# An antibody Fv against a Gemmatimonadota four-helix bundle

The binder covers the C-terminal helix of a four-helix bundle protein from Gemmatimonadota, together with a neighbouring stretch near the N-terminus. This surface has a methionine-rich hydrophobic patch bordered by mostly basic side chains.

Target sequence: MPNNPKNLMVLARARAFAVELHRAVDRRERLLGRASPGLRNQMLRASMSIPLNIAEGAGKDTRAEFAQFVGHAIGSANEVEQQMLLAQALTLFDGEIDPLLDECREIRMMLYGLRKRLQSID

Starting Fv: VH: QVQLVQSGAEVKKPGSSVKVSCKASGGIFILYGYHWVRQAPGQGLEWMGEIIQAFALLDYNQRFKGRVTITADESTSTAYMELSSLRSEDTAVYYCARTSTKSSEQGFDIWGQGTLVTVSS VL: DIVMTQTPLSLSVTPGQPASISCRSSQSLVDSDGDLRLHWYLQKPGQSPQLLIYEASNRASGVPDRFSGSGSGTDFTLKISRVEAEDVGVYYCMQIKKLPYTFGQGTKLEIK

Predicted complex (target, then binder):
């Protein structure tokens, strides 16, 4: 049975995270001149992939298919976390990114929990 | 701090329905899964079903097929379990229990105090 | 359904002595991530169950270190290194690998 996406809090949180990361990147890029354009583009793409994979999975016919797309979203969350840590180490961000790192980690833990429950059907 | 408080004991006739409430305090209601487990007198524990609003998941033990309905109301932070077509075998203590959506372990770390439902003619 | 079988169903222990409770499942409780989907609960007299051990071997918050869990696959064990009076109650194993989630029959622990 497909899940009802309007009640899926982890999707709403992932979408809000992607928007806030985009805005944080724009604030730093405008104030400090150019950022590393490869890293910037990869961060934004990976952050958007989290909610998009959750949404696609929620539209699938089976919980096994949904779990697969939740796995892809977890992979994107892992990727964007490392990209944020790299950007911080390169001094492209400072303490302002820490709340986004925390939110990314929470979203990933919720996605792990969701995938475990979806797999219990099998 | 975190508590699950259930509605009071009920005495029911066979063929009727019962609806047990489980009010949560502490934490954000939608971020937890709520499970229902029953225990007949002198017997073990039996899982009845779960609702996890953050994941849009609702699952039942097929053993109760069509007789159990689990719902939740975020605005009152209350989960409900309704059991219909009651029989004397449904005499039991009904527990609600909670698990976090932020971990994969899925342990029932907080339990309600239990609600005795007695079905007798 | 996954059948959970506990042995013994009852045991009587002198305070300070060890206790061991076995739980066997009809199917493997190892999931695709390698995690052991088995929990232990204690129901003290007149109380709701409380979580003791999660994922076979991890103590829940506030649980004394005299409680330990072990096992894999289909065979799991809960051990109490030195039984105390407050350990009296019924111990249940529970599988969360596959719906419907199921409990063992319970093991009643009493003090001699």
């Amino acid at each position: 049975m497909p899940n009802n996406p309007k009640n899926l809090m982890v999707l709403a949180r992932a979408r809000a995270f992607a928007v806030e990361l985009h805005r944080a990147v724009d604030r730093r890029e405008r104030l400090l001149g150019r950022a590393s354009p490869g890293l910037r583009n990869q961060m934004l793409r990976a952050s958007m992939s989290i909610p998009l994979n959750i949404a696609e999975g929620a539209g699938k016919d089976t919980r096994a298919e949904f779990a697969q797309f939740v796995g892809h979203a977890i992979g994107s969350a892992n990727e964007v976390e490392q990209q944020m840590l790299l950007a911080q180490a390169l001094t492209l961000f400072d303490g302002e990114i820490d709340p986004l790192l925390d939110e990314c980690r929470e979203i990933r833990m919720m996605l792990y929990g969701l995938r475990k429950r979806l797999q219990s059907i099998d | 701090q975190v508590q699950l408080v259930q509605s009071g004991a009920e005495v029911k006739k066979p063929g009727s329905s019962v609806k047990v409430s489980c009010k949560a305090s502490g934490g954000i209601f939608i971020l937890y899964g709520y499970h229902w487990v029953r225990q007949a007198p002198g017997q073990g524990l039996e899982w009845m079903g779960e609702i996890i609003q953050a994941f849009a998941l609702l699952d039942y033990n097929q053993r109760f097929k069509g007789r159990v309905t689990i719902t939740a109301d975020e605005s009152t932070s209350t989960a409900y379990m309704e059991l219909s077509s009651l029989r004397s075998e449904d005499t039991a203590v009904y527990y609600c229990a909670r698990t976090s959506t932020k971990s994969s372990e899925q342990g029932f770390d907080i339990w309600g105090q239990g609600t005795l439902v007695t079905v007798s003619s | 359904d996954i059948v959970m079988t506990q042995t013994p169903l009852s045991l009587s222990v002198t305070p300070g002595q060890p206790a061991s409770i076995s739980c066997r499942s009809s199917q493997s409780l190892v999931d695709s991530d390698g995690d052991l989907r088995l929990h232990w609960y204690l129901q003290k007299p007149g109380q709701s169950p409380q979580l003791l051990i999660y994922e076979a071997s991890n103590r829940a918050s506030g649980v004394p270190d005299r409680f330990s869990g072990s096992g894999s696959g289909t065979d799991f064990t809960l051990k109490i290194s030195r039984v105390e009076a407050e350990d009296v109650g019924v111990y249940y194993c529970m599988q969360i690998k596959k719906l419907p989630y199921t409990f063992g029959q319970g093991t009643k622990l009493e003090i001699k």

All structures and effects on binding described here are computed rather than measured. Binder residues are marked VH or VL, and numbering is sequential along each chain, without an antibody numbering scheme.

In the starting model, CDR-H2 lies against target M9, M110 and R117, while CDR-H3 reaches target E106. Aspartates in CDR-L1 face target R115 and K116, and CDR-L3 meets the target's C-terminus. Each mutant is made from, and compared with, the best design so far, which we call the reference.

## The methionine patch and the light-chain flank

We begin with VH Q53→L/A54→F, in CDR-H2. The glutamine only grazes target N7, while the alanine rests on target M9 and shares a backbone hydrogen bond with it. With both substitutions in place, the binder is predicted to outbind the starting design, and this mutant becomes the reference.

VH F54 lies across target M9, V10, R13 and M110, and its backbone hydrogen bonding extends to V10. VH L53 merely brushes target M9. Fuller coverage of the hydrophobic patch by the ring is a plausible explanation, although the pair does not isolate either substitution.

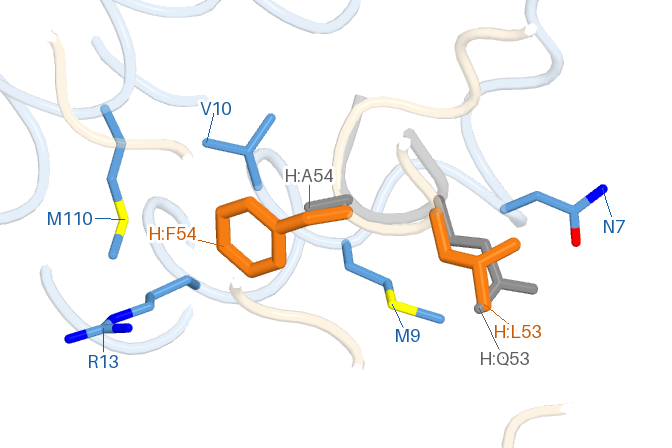
VH Q53→L/A54→F beside target N7, M9, V10, R13 and M110, with old side chains in gray, new ones in orange and target residues in blue. The close-ups each come from a single predicted structure, whose polar contacts are dashed; the text follows the consensus of the predictions, so the two can differ.

Next comes VH I30→W/VL D35→E. The isoleucine sits against target M9, and the aspartate forms a salt bridge with target K116. This mutant is predicted to bind far less strongly than the reference and is set aside.

The model cannot place it reliably, so there are no new contacts to interpret. Both side chains grow, and either might crowd its site.

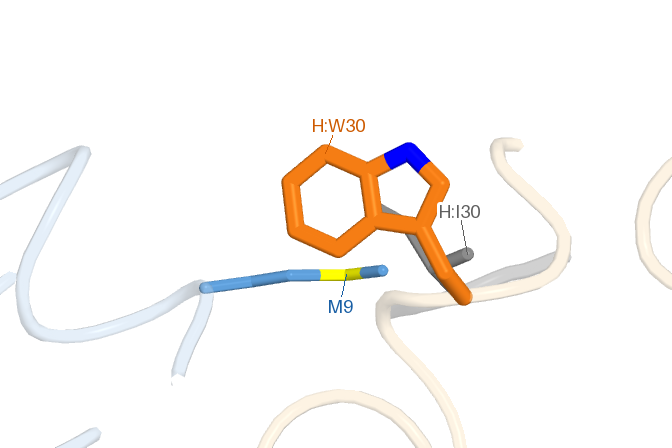
VH I30→W near target M9, with the mutant laid onto the reference pose.

VH F54→V/VL L99→N replaces the ring over the methionine patch and a CDR-L3 leucine whose backbone bonds to that of target S120. Swapped into the reference, the pair impairs predicted binding and is not kept.

VL N99 preserves the backbone bond and touches target I121. VH V54 still meets target M9 and M110, but loses its contacts with V10 and R13 and its backbone hydrogen bonds. That makes the smaller, β-branched valine the likelier cause, though the asparagine may contribute.

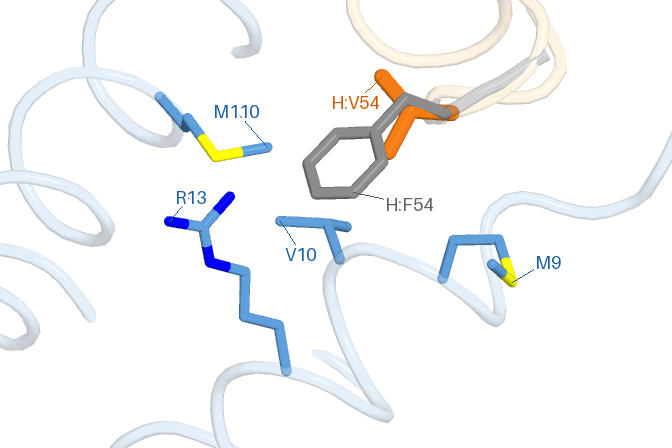
VH F54→V with target M9, V10, R13 and M110.

## CDR-H3 along the C-terminal helix

VH S100→R alters a serine whose backbone hydrogen-bonds to target R117. The substitution hurts computed binding, so the serine stays.

The new arginine finds no stable partner on the target, and VH K102 loses its contact with target M110, although VH A56 gains one with target L8. A long, positive side chain is probably hard to accommodate so near the target's own arginine.

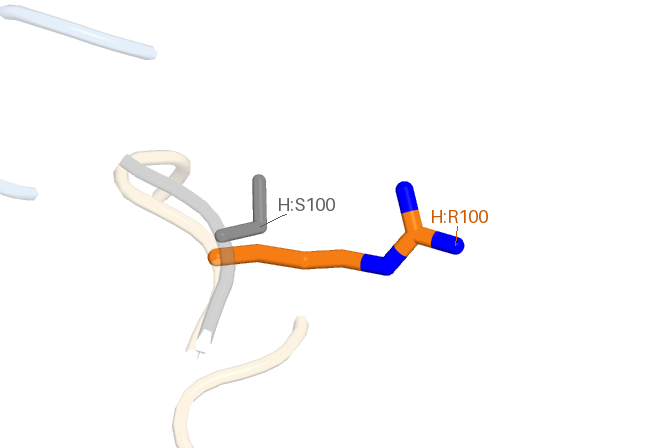
Close-up of VH S100→R.

One position along, VH T101→V replaces a threonine that only skims target M109, M110, G113 and R117. Predicted engagement with the target intensifies greatly, and this mutant is the new reference.

VH V101 settles against target M110, and VH K102 now also lies against target E106. Valine has nearly the shape of threonine, with a methyl in place of the hydroxyl, so it may avoid the cost of burying a polar group beside methionine. The visible changes are modest for so large an effect.

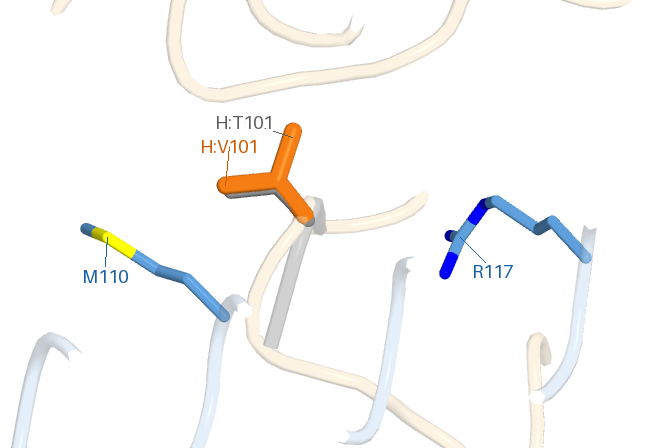
VH T101→V with target M110 and R117.

## The light chain's charged edge

VL D35→T removes a CDR-L1 carboxylate that pairs with target K116. With threonine in place, the binder is expected to underperform the reference, and the aspartate is retained.

VL T35 still hydrogen-bonds to the lysine, but without a complementary charge. VL D33 also loses its salt bridge to target R115, and a new bond from the VL K97 backbone to target S120 apparently does not compensate. This basic ridge seems to prefer an acidic partner.

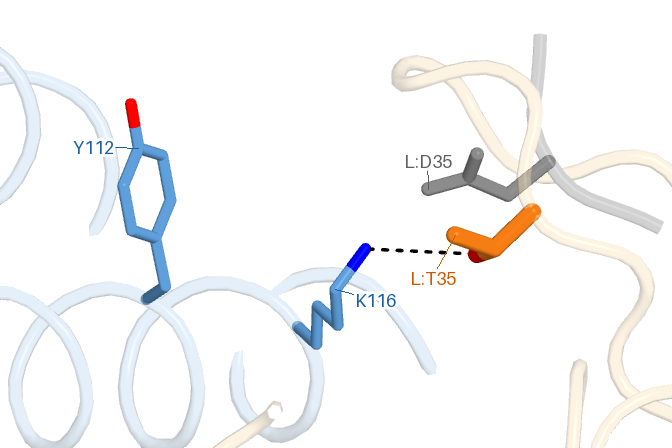
VL D35→T with target Y112 and K116.

VL K97→E reverses the charge of a CDR-L3 residue that makes only glancing contact with target Q119 and S120. The mutant is predicted to bind about as strongly as the reference, which stays unchanged.

The glutamate is just as peripheral as the lysine. Neither forms a salt bridge with the target, which may be why the sign of the charge matters little.

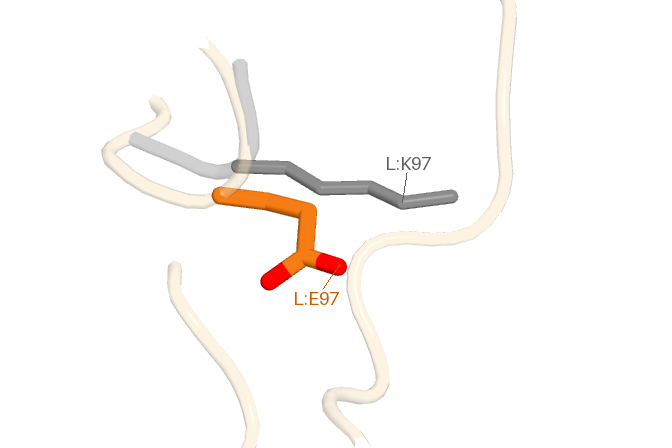
Close-up of VL K97→E.

## Around target K116 and R117

In VH F55→I/T99→Y, the original phenylalanine spans target V10, M110, G113, L114 and R117, whereas the threonine scarcely reaches R117. Introduced into the reference, these substitutions severely impair modelled binding and are dropped.

No dependable pose emerges. Target G113 leaves room on the helix surface that a flat ring may fill better than isoleucine, but a bulky tyrosine at the base of CDR-H3 could equally be responsible.

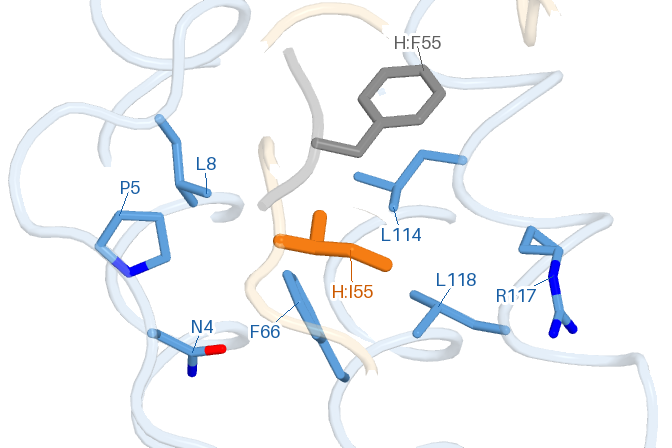
VH F55→I with target residues including L8, F66, L114, R117 and L118.

VH S100→N returns to the serine whose backbone bonds to target R117. Asparagine hurts predicted binding and is not carried forward.

The backbone bond survives, and VL I96 gains one to target S120. However, VH E50 loses a salt bridge to target R117, and VH F54 loses its backbone bond to target V10. Since neutral asparagine and positive arginine both fall short, size may matter more than charge here, with larger residues disturbing nearby contacts.

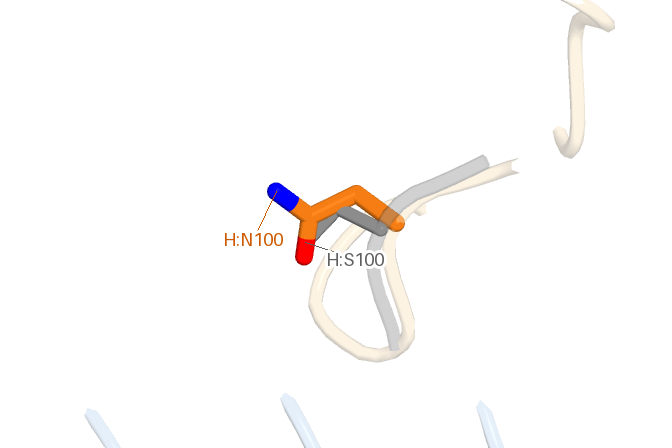
Close-up of VH S100→N.

VH S103→D changes another serine whose backbone, in the current reference, bonds to target R117. Engagement is predicted to strengthen, and the mutant takes over as the reference.

VH D103 lies against target Y112 and K116, forms a salt bridge with K116, and makes a backbone hydrogen bond with M109. Elsewhere, VH S104 meets target M109 and VL K98 gains a salt bridge to target D122. The benefit could come from the added charge or from the way the loop now sits on the helix.

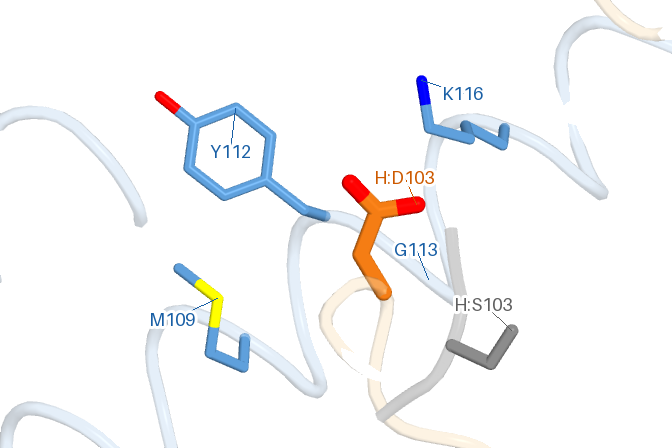
VH S103→D with target M109, Y112, G113 and K116.

## The heavy-chain loop tips

VH F55→L/S104→W replaces the ring over target G113 and the serine resting on target M109. With this pair in place, the binder is predicted to fall far short of the reference, which stands.

The pose is too uncertain to read. Leucine may fill the ring's site poorly, or tryptophan may not fit beside the helix. As before, VH F55 changes alongside a bulky substitution elsewhere, so its own share is unknown.

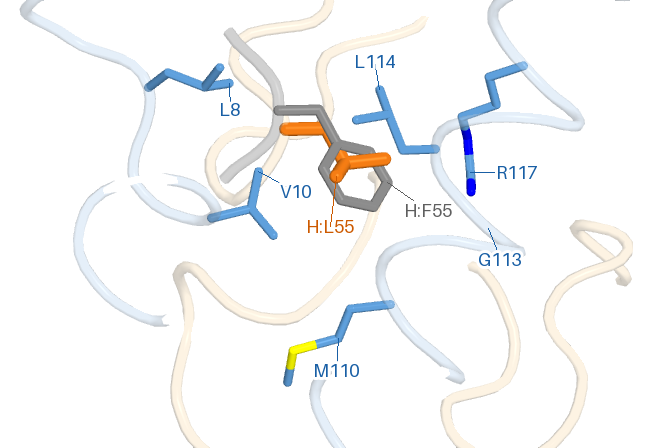
VH F55→L laid onto the reference pose, with target L8, V10, M110, G113, L114 and R117.

VH L53→I moves the branch point of a side chain that lightly brushes target N7 and M9. In the prediction this mutant binds less strongly than the reference, so leucine remains.

VH I53 actually makes firmer contact with target M9, while the distant salt bridge from VL K98 to target D122 disappears. The local contacts do not explain the loss, though β-branching might strain the loop next to VH F54.

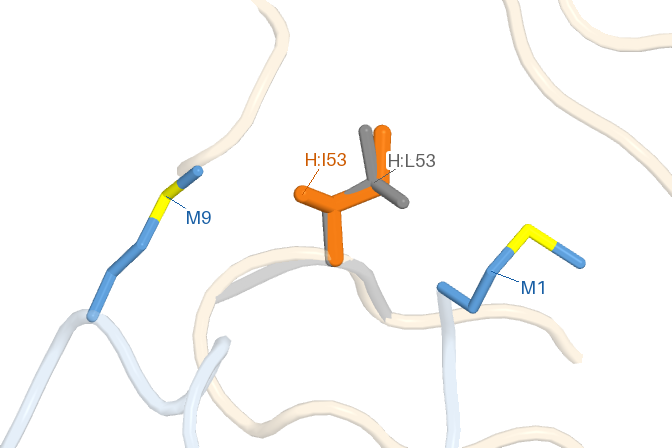
VH L53→I with target M1 and M9.

VH D103→G removes the side chain that touches target Y112 and pairs with target K116. Swapped into the reference, it leaves predicted binding essentially unaltered, and the aspartate is kept.

Glycine preserves the backbone bond to target M109. VH S104 shifts from target M109 to K116, and VH Q106 meets target R117, while CDR-L1 gives up contacts with target Y112 and Q119. The salt bridge therefore looks dispensable. Aspartate and glycine may both favor a backbone conformation that suits the helix, or the new contacts may offset the lost ones.

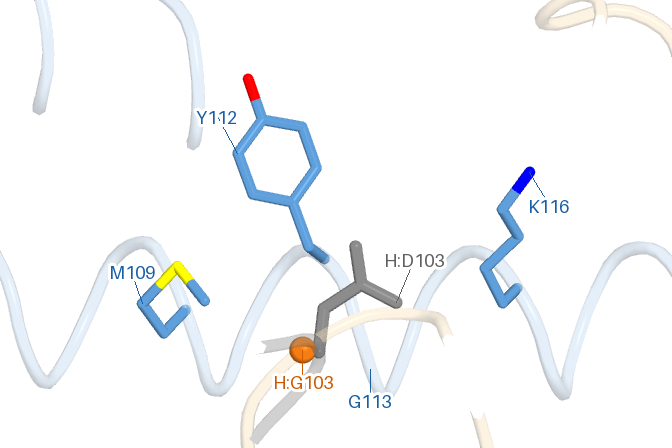
VH D103→G with target M109, Y112, G113 and K116.

In VH K102→H/S104→V, the original lysine runs along target M109 and M110 to a salt bridge with E106, and the serine touches M109. Together the substitutions hurt computed binding and are not adopted.

VH H102 keeps the methionine contacts but offers target E106 only a hydrogen bond, while VH V104 still meets target M109. Losing the charge pair is a reasonable explanation, since histidine is mostly neutral, but an effect of the valine cannot be excluded.

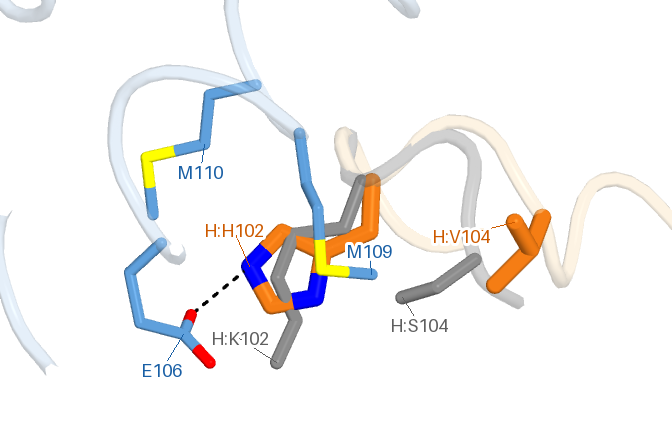
VH K102→H/S104→V with target E106, M109 and M110.

## The interface as a whole

The best design carries VH Q53→L/A54→F/T101→V/S103→D, with VL unchanged. It is predicted to bind far better than the start, and its interface is modelled with confidence.

Final Fv: VH: QVQLVQSGAEVKKPGSSVKVSCKASGGIFILYGYHWVRQAPGQGLEWMGEIILFFALLDYNQRFKGRVTITADESTSTAYMELSSLRSEDTAVYYCARTSVKDSEQGFDIWGQGTLVTVSS VL: DIVMTQTPLSLSVTPGQPASISCRSSQSLVDSDGDLRLHWYLQKPGQSPQLLIYEASNRASGVPDRFSGSGSGTDFTLKISRVEAEDVGVYYCMQIKKLPYTFGQGTKLEIK

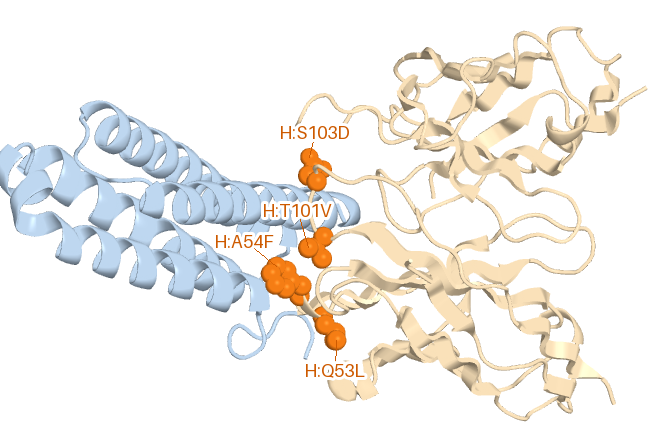
The final complex, with the target in pale blue, the binder in pale orange and side chains that differ from the start as orange spheres.

The predictions favor a hydrophobic centre, with aromatic rings at VH 54 and 55 covering the patch around target V10 and M110, and valine rather than threonine at VH 101. Around it they favor complementary charges: VL D31, D33 and D35 toward target K116, VH K102 toward target E106, and VH E50 toward target R117. Among these charged positions, only VL D35 is tested by itself.

VH 100 does best as a small serine, and VH 53 prefers leucine to isoleucine. VH 103 accepts aspartate or glycine, and VL 97 tolerates either charge. The models argue against enlarging VH 100 or neutralizing VL 35. On the less specific evidence of paired substitutions, they also discourage replacing the CDR-H2 rings with aliphatic side chains or placing large aromatics at VH 30, 99 or 104.